The target is a MerR family transcriptional regulator from Cytophagales, possibly a single domain of it. The site is mostly helical, with exposed leucines and valines among charged side chains, and the binder is a nanobody.

Target sequence: MQTTHLISVREFCLYHHVEITFVETLADNGLIETTIVEQITYVQPEQLGRLEKLVRLHQDLAIHADDLDVVSDLLDRVEDLQQQLSQLQNRLIFYESSTN

Starting nanobody: EVQLVESGGGLVQPGRSLTLSCAASGFTIELYLLTWYRQAPGKQRELVAFIFDGKTFYADSVKGRFTISRDNAKNSIYLQMNSLRPEDTALYYCAAVDLRGSPGGNLDVYWGQGTQVTVSS

In silico complex, binder last:
Amino acid sequence: MQTTHLISVREFCLYHHVEITFVETLADNGLIETTIVEQITYVQPEQLGRLEKLVRLHQDLAIHADDLDVVSDLLDRVEDLQQQLSQLQNRLIFYESSTN
Amino acid sequence: EVQLVESGGGLVQPGRSLTLSCAASGFTIELYLLTWYRQAPGKQRELVAFIFDGKTFYADSVKGRFTISRDNAKNSIYLQMNSLRPEDTALYYCAAVDLRGSPGGNLDVYWGQGTQVTVSS
Repeated sequence: MQTTHLISVREFCLYHHVEITFVETLADNGLIETTIVEQITYVQPEQLGRLEKLVRLHQDLAIHADDLDVVSDLLDRVEDLQQQLSQLQNRLIFYESSTN
Repeated sequence: EVQLVESGGGLVQPGRSLTLSCAASGFTIELYLLTWYRQAPGKQRELVAFIFDGKTFYADSVKGRFTISRDNAKNSIYLQMNSLRPEDTALYYCAAVDLRGSPGGNLDVYWGQGTQVTVSS
């Protein structure tokens, strides 16, 4: 079984220059999803974009991990609107292809 | 064009109150993380408060004294500052954070020019 391209929390933190406790606090607060394999914690691939946004809020705007749950509803709404936009764009492409 | 314009600063005595306003143009504030920062002379800029969707955050130094709010109809955010202290003296900035992101992964942050608050006897 190929578990291709899972990124461990340790690797992510090294790349982004953040403390592991930051990511652990996000997971404990339910803001991101992680997976434990053989005692190593990995970031779910679909959570990387959300995690990167949370890192930028922490590093660029000085918002501590414990305070980021305030923005969780905003992130959910942004993700939902991005999903709706993608679906509408796919429908537009299909319509233009079908009528021409 | 996106623009944030702060107002309401001034010179006040300790223990008094001020209300800062930040008027936004070129975008609607409803979908943004709305923030106030301040910077005292010789110090780094520090986060004072933010608001999104009725949820608020306050720095420990202002908690219980300051209140952030927004008025979507006026496209404005406010900072009510009560029980002002000399250590609250700073240039206060509003900012709006677009959490949708930009190409390249950076956050889009729009800053105002700032309004001075001076608290002294």

Every structure and outcome here is computed, and none comes from an experiment. Residues are numbered sequentially along each chain, without an antibody scheme.

At the start, the nanobody's CDR1 lies against target Val71, Arg77 and Leu81, its CDR2 covers the stretch from Ile63 to Leu74, and its CDR3 reaches a cluster of target leucines. All substitutions are in the nanobody. Each mutant is built on and compared with the current lead, initially the starting design.

What happens on changing leucine 31 to serine in CDR1 and leucine 99 to isoleucine in CDR3?

Result: a predicted loss. In the lead, Leu31 rests against target Arg77 and Leu81, while Leu99 nestles among target Leu57, Leu74 and Leu75. Serine offers less nonpolar surface and isoleucine branches nearer the backbone, so either could loosen the fit, but the mutant cannot be placed reliably enough to tell.

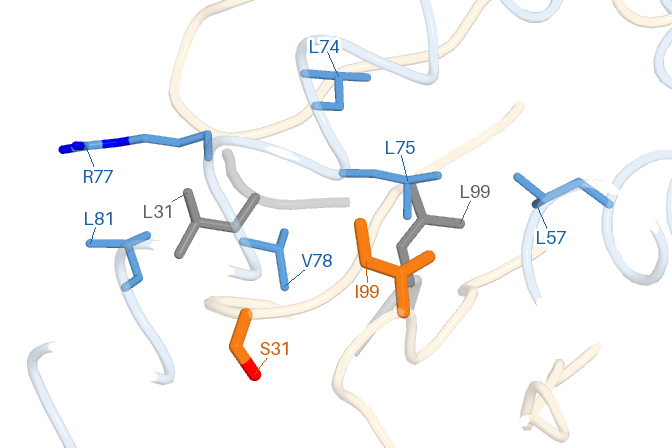
Leucine 99 to isoleucine and leucine 31 to serine, with old side chains gray, new ones orange, and target residues including Leu57, Leu74, Arg77 and Leu81 blue. Dashes in these pictures mark polar contacts in a single prediction; a bond that most other predictions lack is treated as absent in the text.

How does the nanobody respond to leucine 33 to aspartate in CDR1 with phenylalanine 50 to glycine in CDR2?

Result: this mutant is a poorer predicted binder. The lead's Leu33 touches target Val71, and its Phe50 covers target Ile63 and Val70. No dependable binding arrangement emerges, plausibly because a charge now faces a nonpolar patch and the covering ring is gone.

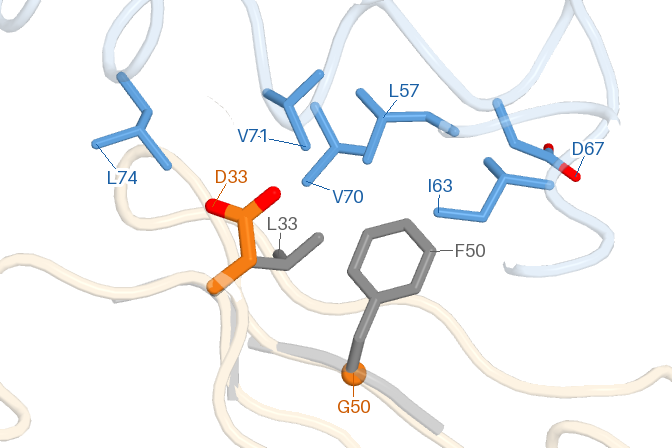
Leucine 33 to aspartate and phenylalanine 50 to glycine, laid onto the earlier pose beside target Ile63, Val70 and Val71.

What about tyrosine 32 to leucine in CDR1 with phenylalanine 57 to arginine in CDR2?

Result: a predicted gain, and the mutant becomes the current lead. Where the nanobody's Phe57 merely leans on target Asp67, arginine forms salt bridges with Asp67 and Asp69 and also reaches Val70. Nanobody position 32 has little contact before or after, while its Val109 picks up target Leu61. Charge pairing is a likely contributor, though the two substitutions are not separated.

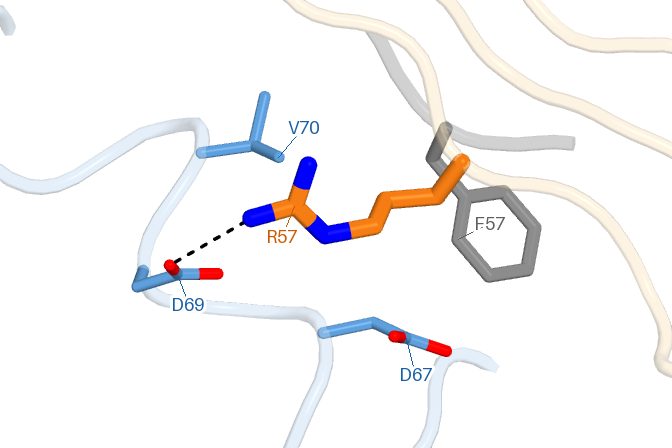
Phenylalanine 57 to arginine, with target Asp67, Asp69 and Val70.

Which way does the prediction move with phenylalanine 52 to glutamate in CDR2 and valine 97 to isoleucine in CDR3?

Result: the mutant is a better predicted binder, and both substitutions carry forward. Glutamate keeps the ring's contact with target Leu74, while isoleucine, a carbon larger than valine, touches target Leu57 as well as Leu61. Elsewhere, nanobody Leu31 gains target Val78, and nanobody Arg100 gains a backbone hydrogen bond with target Gln82. These additions may outweigh a new like-charge approach between nanobody Asp53 and target Asp73.

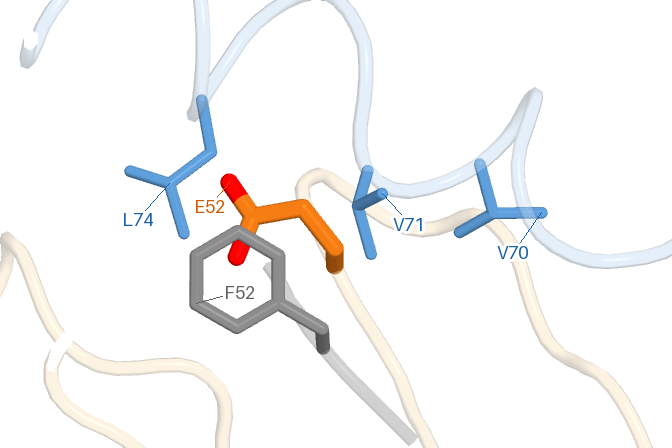
Phenylalanine 52 to glutamate, with target Val70, Val71 and Leu74.

What if glutamate 52 to phenylalanine is paired with glycine 104 to serine in CDR3?

Result: predicted binding falls. The restored ring still meets target Leu74, and nanobody position 104 has no lasting contact either way. The losses lie elsewhere: nanobody Leu31 leaves target Val78 and Leu81, and the hydrogen bond to target Gln82 disappears. The bulkier ring may shift how the nanobody sits, or serine may alter its loop.

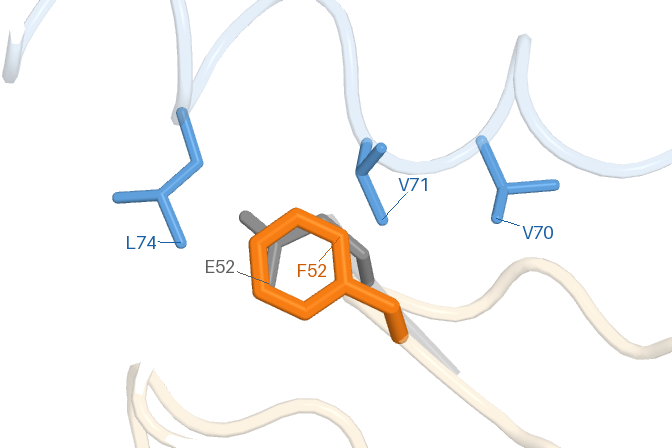
Glutamate 52 to phenylalanine, with target Val70, Val71 and Leu74.

How do leucine 31 to lysine and leucine 99 to glutamine fare together?

Result: a large predicted loss. In the lead, Leu31 lies along target Arg77, Val78 and Leu81, and Leu99 occupies the leucine cluster. The mutant has no trustworthy placement. Lysine could be repelled by target Arg77, and glutamine would bury an amide among side chains unable to hydrogen bond with it.

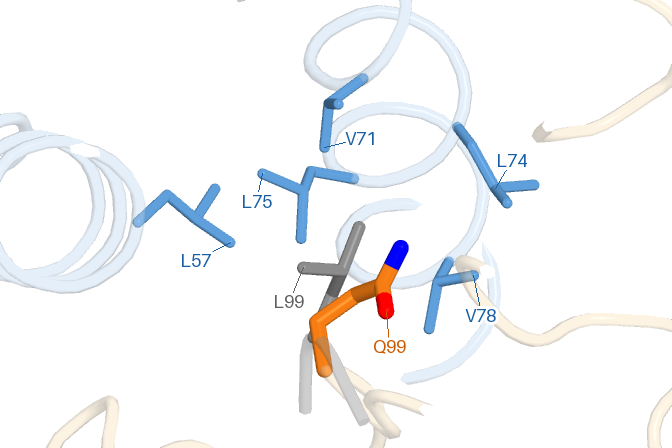
Leucine 99 to glutamine, with target Leu57, Leu74 and Leu75.

What follows from leucine 31 to tyrosine with phenylalanine 50 to aspartate?

Result: this is a far poorer predicted binder. The lead's Phe50 spans target Ile63, Asp67 and Val70, so aspartate would remove nonpolar contact and set one acid beside another. Tyrosine may also fit badly in leucine's place by target Val78 and Leu81. Both ideas rest on the lead's structure, since the mutant's position is uncertain.

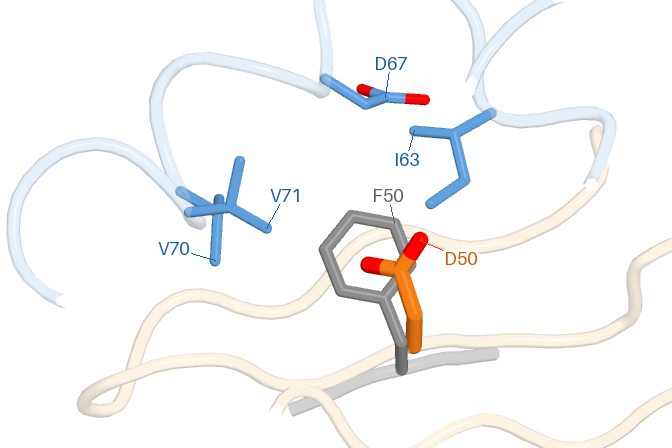
Phenylalanine 50 to aspartate, laid onto the earlier pose beside target Ile63, Asp67, Val70 and Val71.

Where does glutamate 52 to valine, combined with asparagine 106 to tryptophan in CDR3, leave the design?

Result: with a predicted loss. Valine adds target Val70 and Val71 to the Leu74 contact, and tryptophan settles against target Arg56, which asparagine only grazes. Nanobody Asp53 also gains a salt bridge with target Arg77, although nanobody Leu31 loses target Val78. The contacts look mostly favorable and do not explain the outcome.

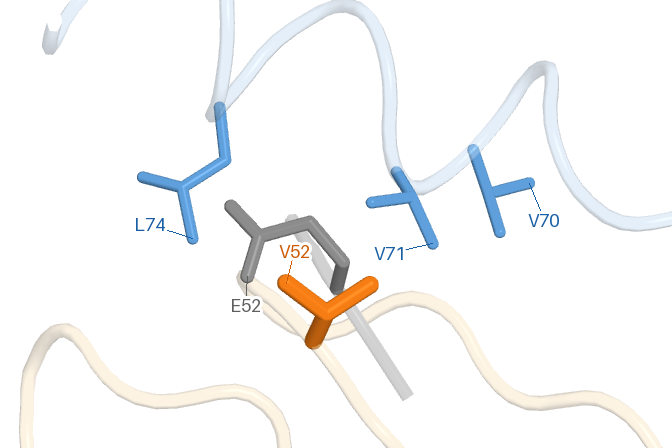
Glutamate 52 to valine, with target Val70, Val71 and Leu74.

And if glutamate 52 to valine comes with arginine 57 to lysine?

Result: predicted binding is essentially unchanged, so the current lead stays. Lysine keeps arginine's salt bridges with target Asp67 and Asp69, suggesting that either base can serve. Valine again adds target Val70 and Val71, and nanobody Leu107 gains a backbone hydrogen bond with target Arg56. Nanobody Leu31 slips off target Val78 and Leu81, perhaps cancelling any benefit.

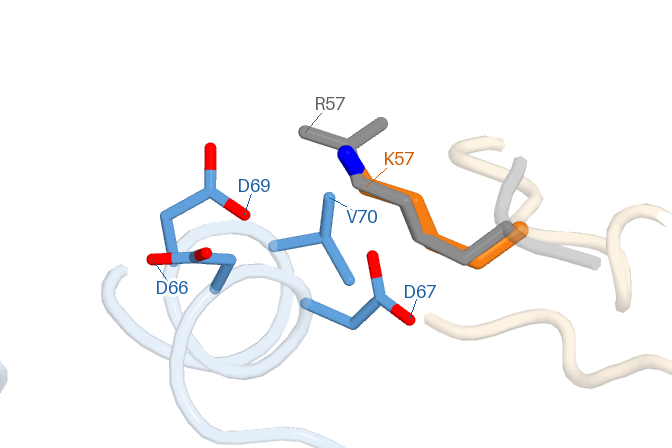
Arginine 57 to lysine, with target Asp66, Asp67, Asp69 and Val70.

What is the effect of leucine 32 to tyrosine and isoleucine 97 to valine, both returns to starting residues?

Result: the pair makes a poorer predicted binder. Nanobody position 32 only brushes target Leu74 with either residue. Valine retains target Leu61 but falls short of Leu57, and nanobody Leu31 loses target Val78. The shorter side chain at 97 is a plausible cause, though tyrosine could act indirectly.

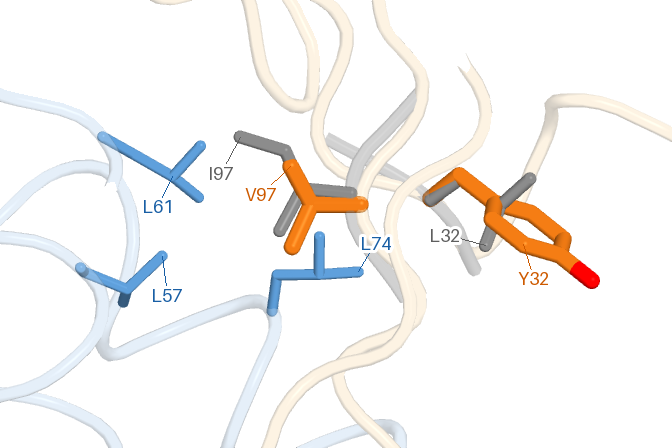
Isoleucine 97 to valine and leucine 32 to tyrosine, with target Leu57, Leu61 and Leu74.

How does phenylalanine 50 to alanine play out alongside arginine 100 to methionine in CDR3?

Result: as a predicted loss. Methionine preserves arginine's contacts with target Val78 and Gln82, including the backbone hydrogen bond. Alanine, however, gives up target Ile63 and Asp67 and scarcely reaches Val70. Among other shifts, nanobody Glu52 comes near the like charge of target Asp73, and nanobody Leu31 leaves target Val78 and Leu81. The missing ring seems the likelier cause.

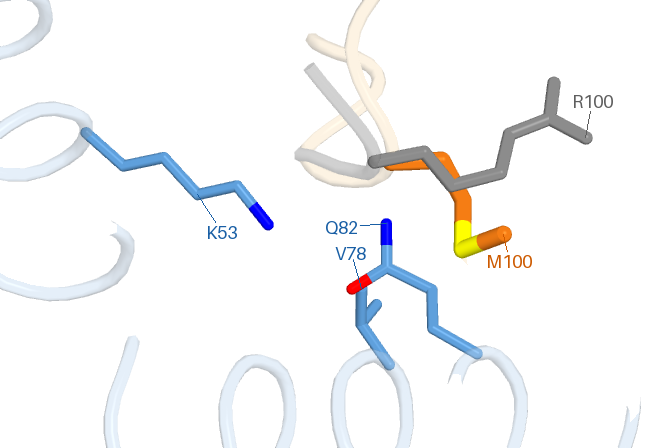
Arginine 100 to methionine, with target Lys53, Val78 and Gln82.

What do leucine 31 to tyrosine and arginine 57 to asparagine do?

Result: predicted binding drops sharply. Tyrosine abandons leucine's contacts with target Arg77, Val78 and Leu81 and only skims Leu74. Asparagine hydrogen bonds to target Asp67, but being shorter and neutral, it lacks the salt bridges and the contact with target Val70. Both positions lose contact, so both may contribute.

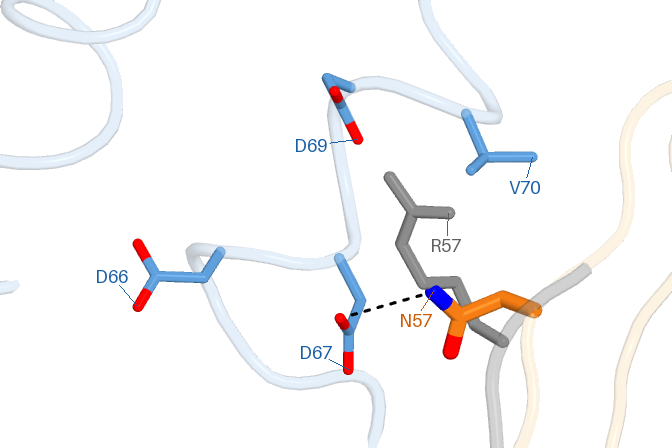
Arginine 57 to asparagine, with target Asp66, Asp67, Asp69 and Val70.

What comes of glutamate 52 to alanine with arginine 57 to tryptophan?

Result: a predicted gain, making this mutant the current lead. Tryptophan forfeits the salt bridges but lies against target Asp67 and Val70 and hydrogen bonds to Asp67. Alanine still touches target Leu74. Nanobody Asp53 moves away from target Asp73 to touch Leu74 and pair with Arg77, and nanobody Phe50 adds target Val71. Better packing and charge placement across CDR2 may outweigh what is lost, including nanobody Leu31's contact with target Val78 and Ile97's with target Leu57.

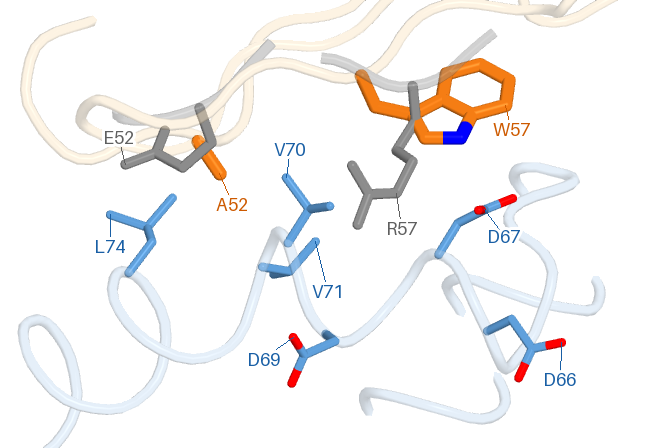
Arginine 57 to tryptophan and glutamate 52 to alanine, with target Asp67, Asp69, Val70 and Leu74.

How does CDR3 respond to leucine 99 to glutamine with glycine 105 to leucine?

Result: the mutant is a much poorer predicted binder. Glutamine keeps the backbone hydrogen bond with target Lys53 but loses the packing against Leu57, Leu74 and Leu75. The new Leu105 makes a backbone hydrogen bond with target Arg56, which glycine hardly meets, while nanobody Arg100 loses contacts with target Lys53 and Gln82. Leaving the leucine cluster probably costs more than the new bond returns.

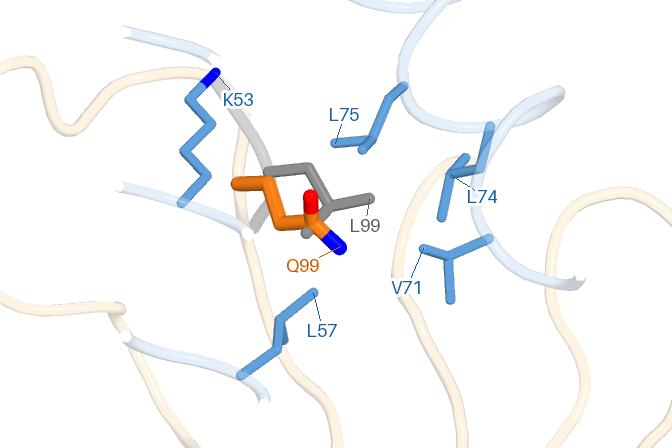
Leucine 99 to glutamine, with target Lys53, Leu57, Leu74 and Leu75.

What about leucine 99 to histidine with leucine 107 to glutamate, also in CDR3?

Result: a large predicted loss. The lead's Leu107 lies across target Lys53, Arg56 and Leu57, sharing the last with its Leu99. Glutamate might pair with those basic residues, yet no convincing complex emerges. Both substitutions put polar groups against target leucines, which may be the reason.

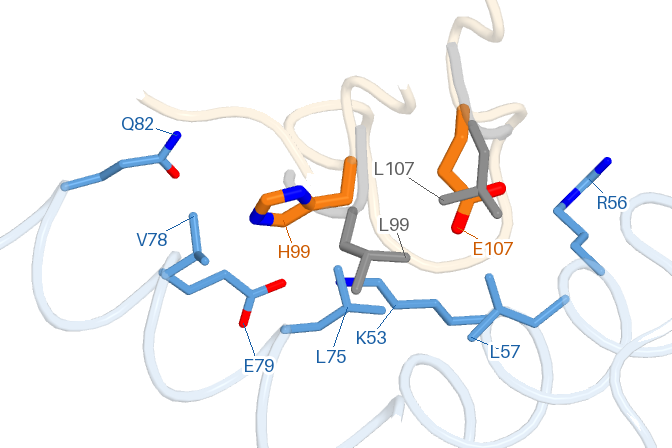
Leucine 99 to histidine and leucine 107 to glutamate, with target Lys53, Arg56, Leu57 and Leu75.

How does a mutant with lysine 55 to isoleucine in CDR2 and isoleucine 97 to lysine compare?

Result: it is a far poorer predicted binder. The lead's Lys55 touches target Val70 and forms a salt bridge with target Asp73, which isoleucine cannot make. Its Ile97 rests on target Leu61, where lysine would bring charge to a nonpolar surface. Either could matter, but the mutant's placement is too uncertain to say.

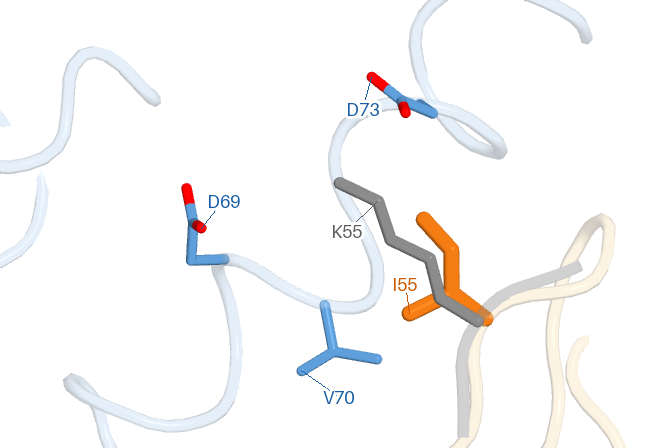
Lysine 55 to isoleucine, laid onto the earlier pose beside target Asp69, Val70 and Asp73.

The best design of the series carries tyrosine 32 to leucine, phenylalanine 52 to alanine, phenylalanine 57 to tryptophan and valine 97 to isoleucine. It is a far better predicted binder than the start, with a confidently modelled interface.

Final nanobody: EVQLVESGGGLVQPGRSLTLSCAASGFTIELLLLTWYRQAPGKQRELVAFIADGKTWYADSVKGRFTISRDNAKNSIYLQMNSLRPEDTALYYCAAIDLRGSPGGNLDVYWGQGTQVTVSS

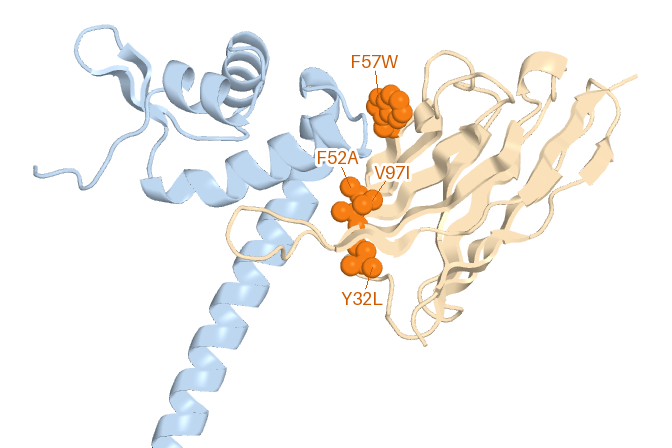
The final complex, with the target pale blue, the nanobody pale orange and side chains that differ from the start as orange spheres.

Against this target, the predictions favor nonpolar side chains over the exposed helices. Nanobody Leu99 sits among target Leu57, Leu74 and Leu75, with nanobody Ile97 and Leu107 covering neighboring surface. The nanobody's Phe50 and Leu33 cover target Ile63, Val70 and Val71, its Leu31 meets target Arg77 and Leu81, and its framework Tyr37 and Trp111 rest on target Leu61.

Around this core, the favored design pairs nanobody Lys55 with target Asp73 and nanobody Asp53 with target Arg77. Position 57 appears to suit a side chain that reaches target Val70 while offering Asp67 a polar partner, as arginine, lysine and tryptophan do. Position 52 needs no ring, and alanine there with tryptophan at 57 is the best combination tried.

Since the substitutions come in pairs, these preferences remain inferences. Still, every mutant that replaces nanobody Leu31, Phe50 or Leu99 is a predicted loss. The predictions favor keeping those residues and avoiding tiny, polar or charged replacements in the nonpolar core.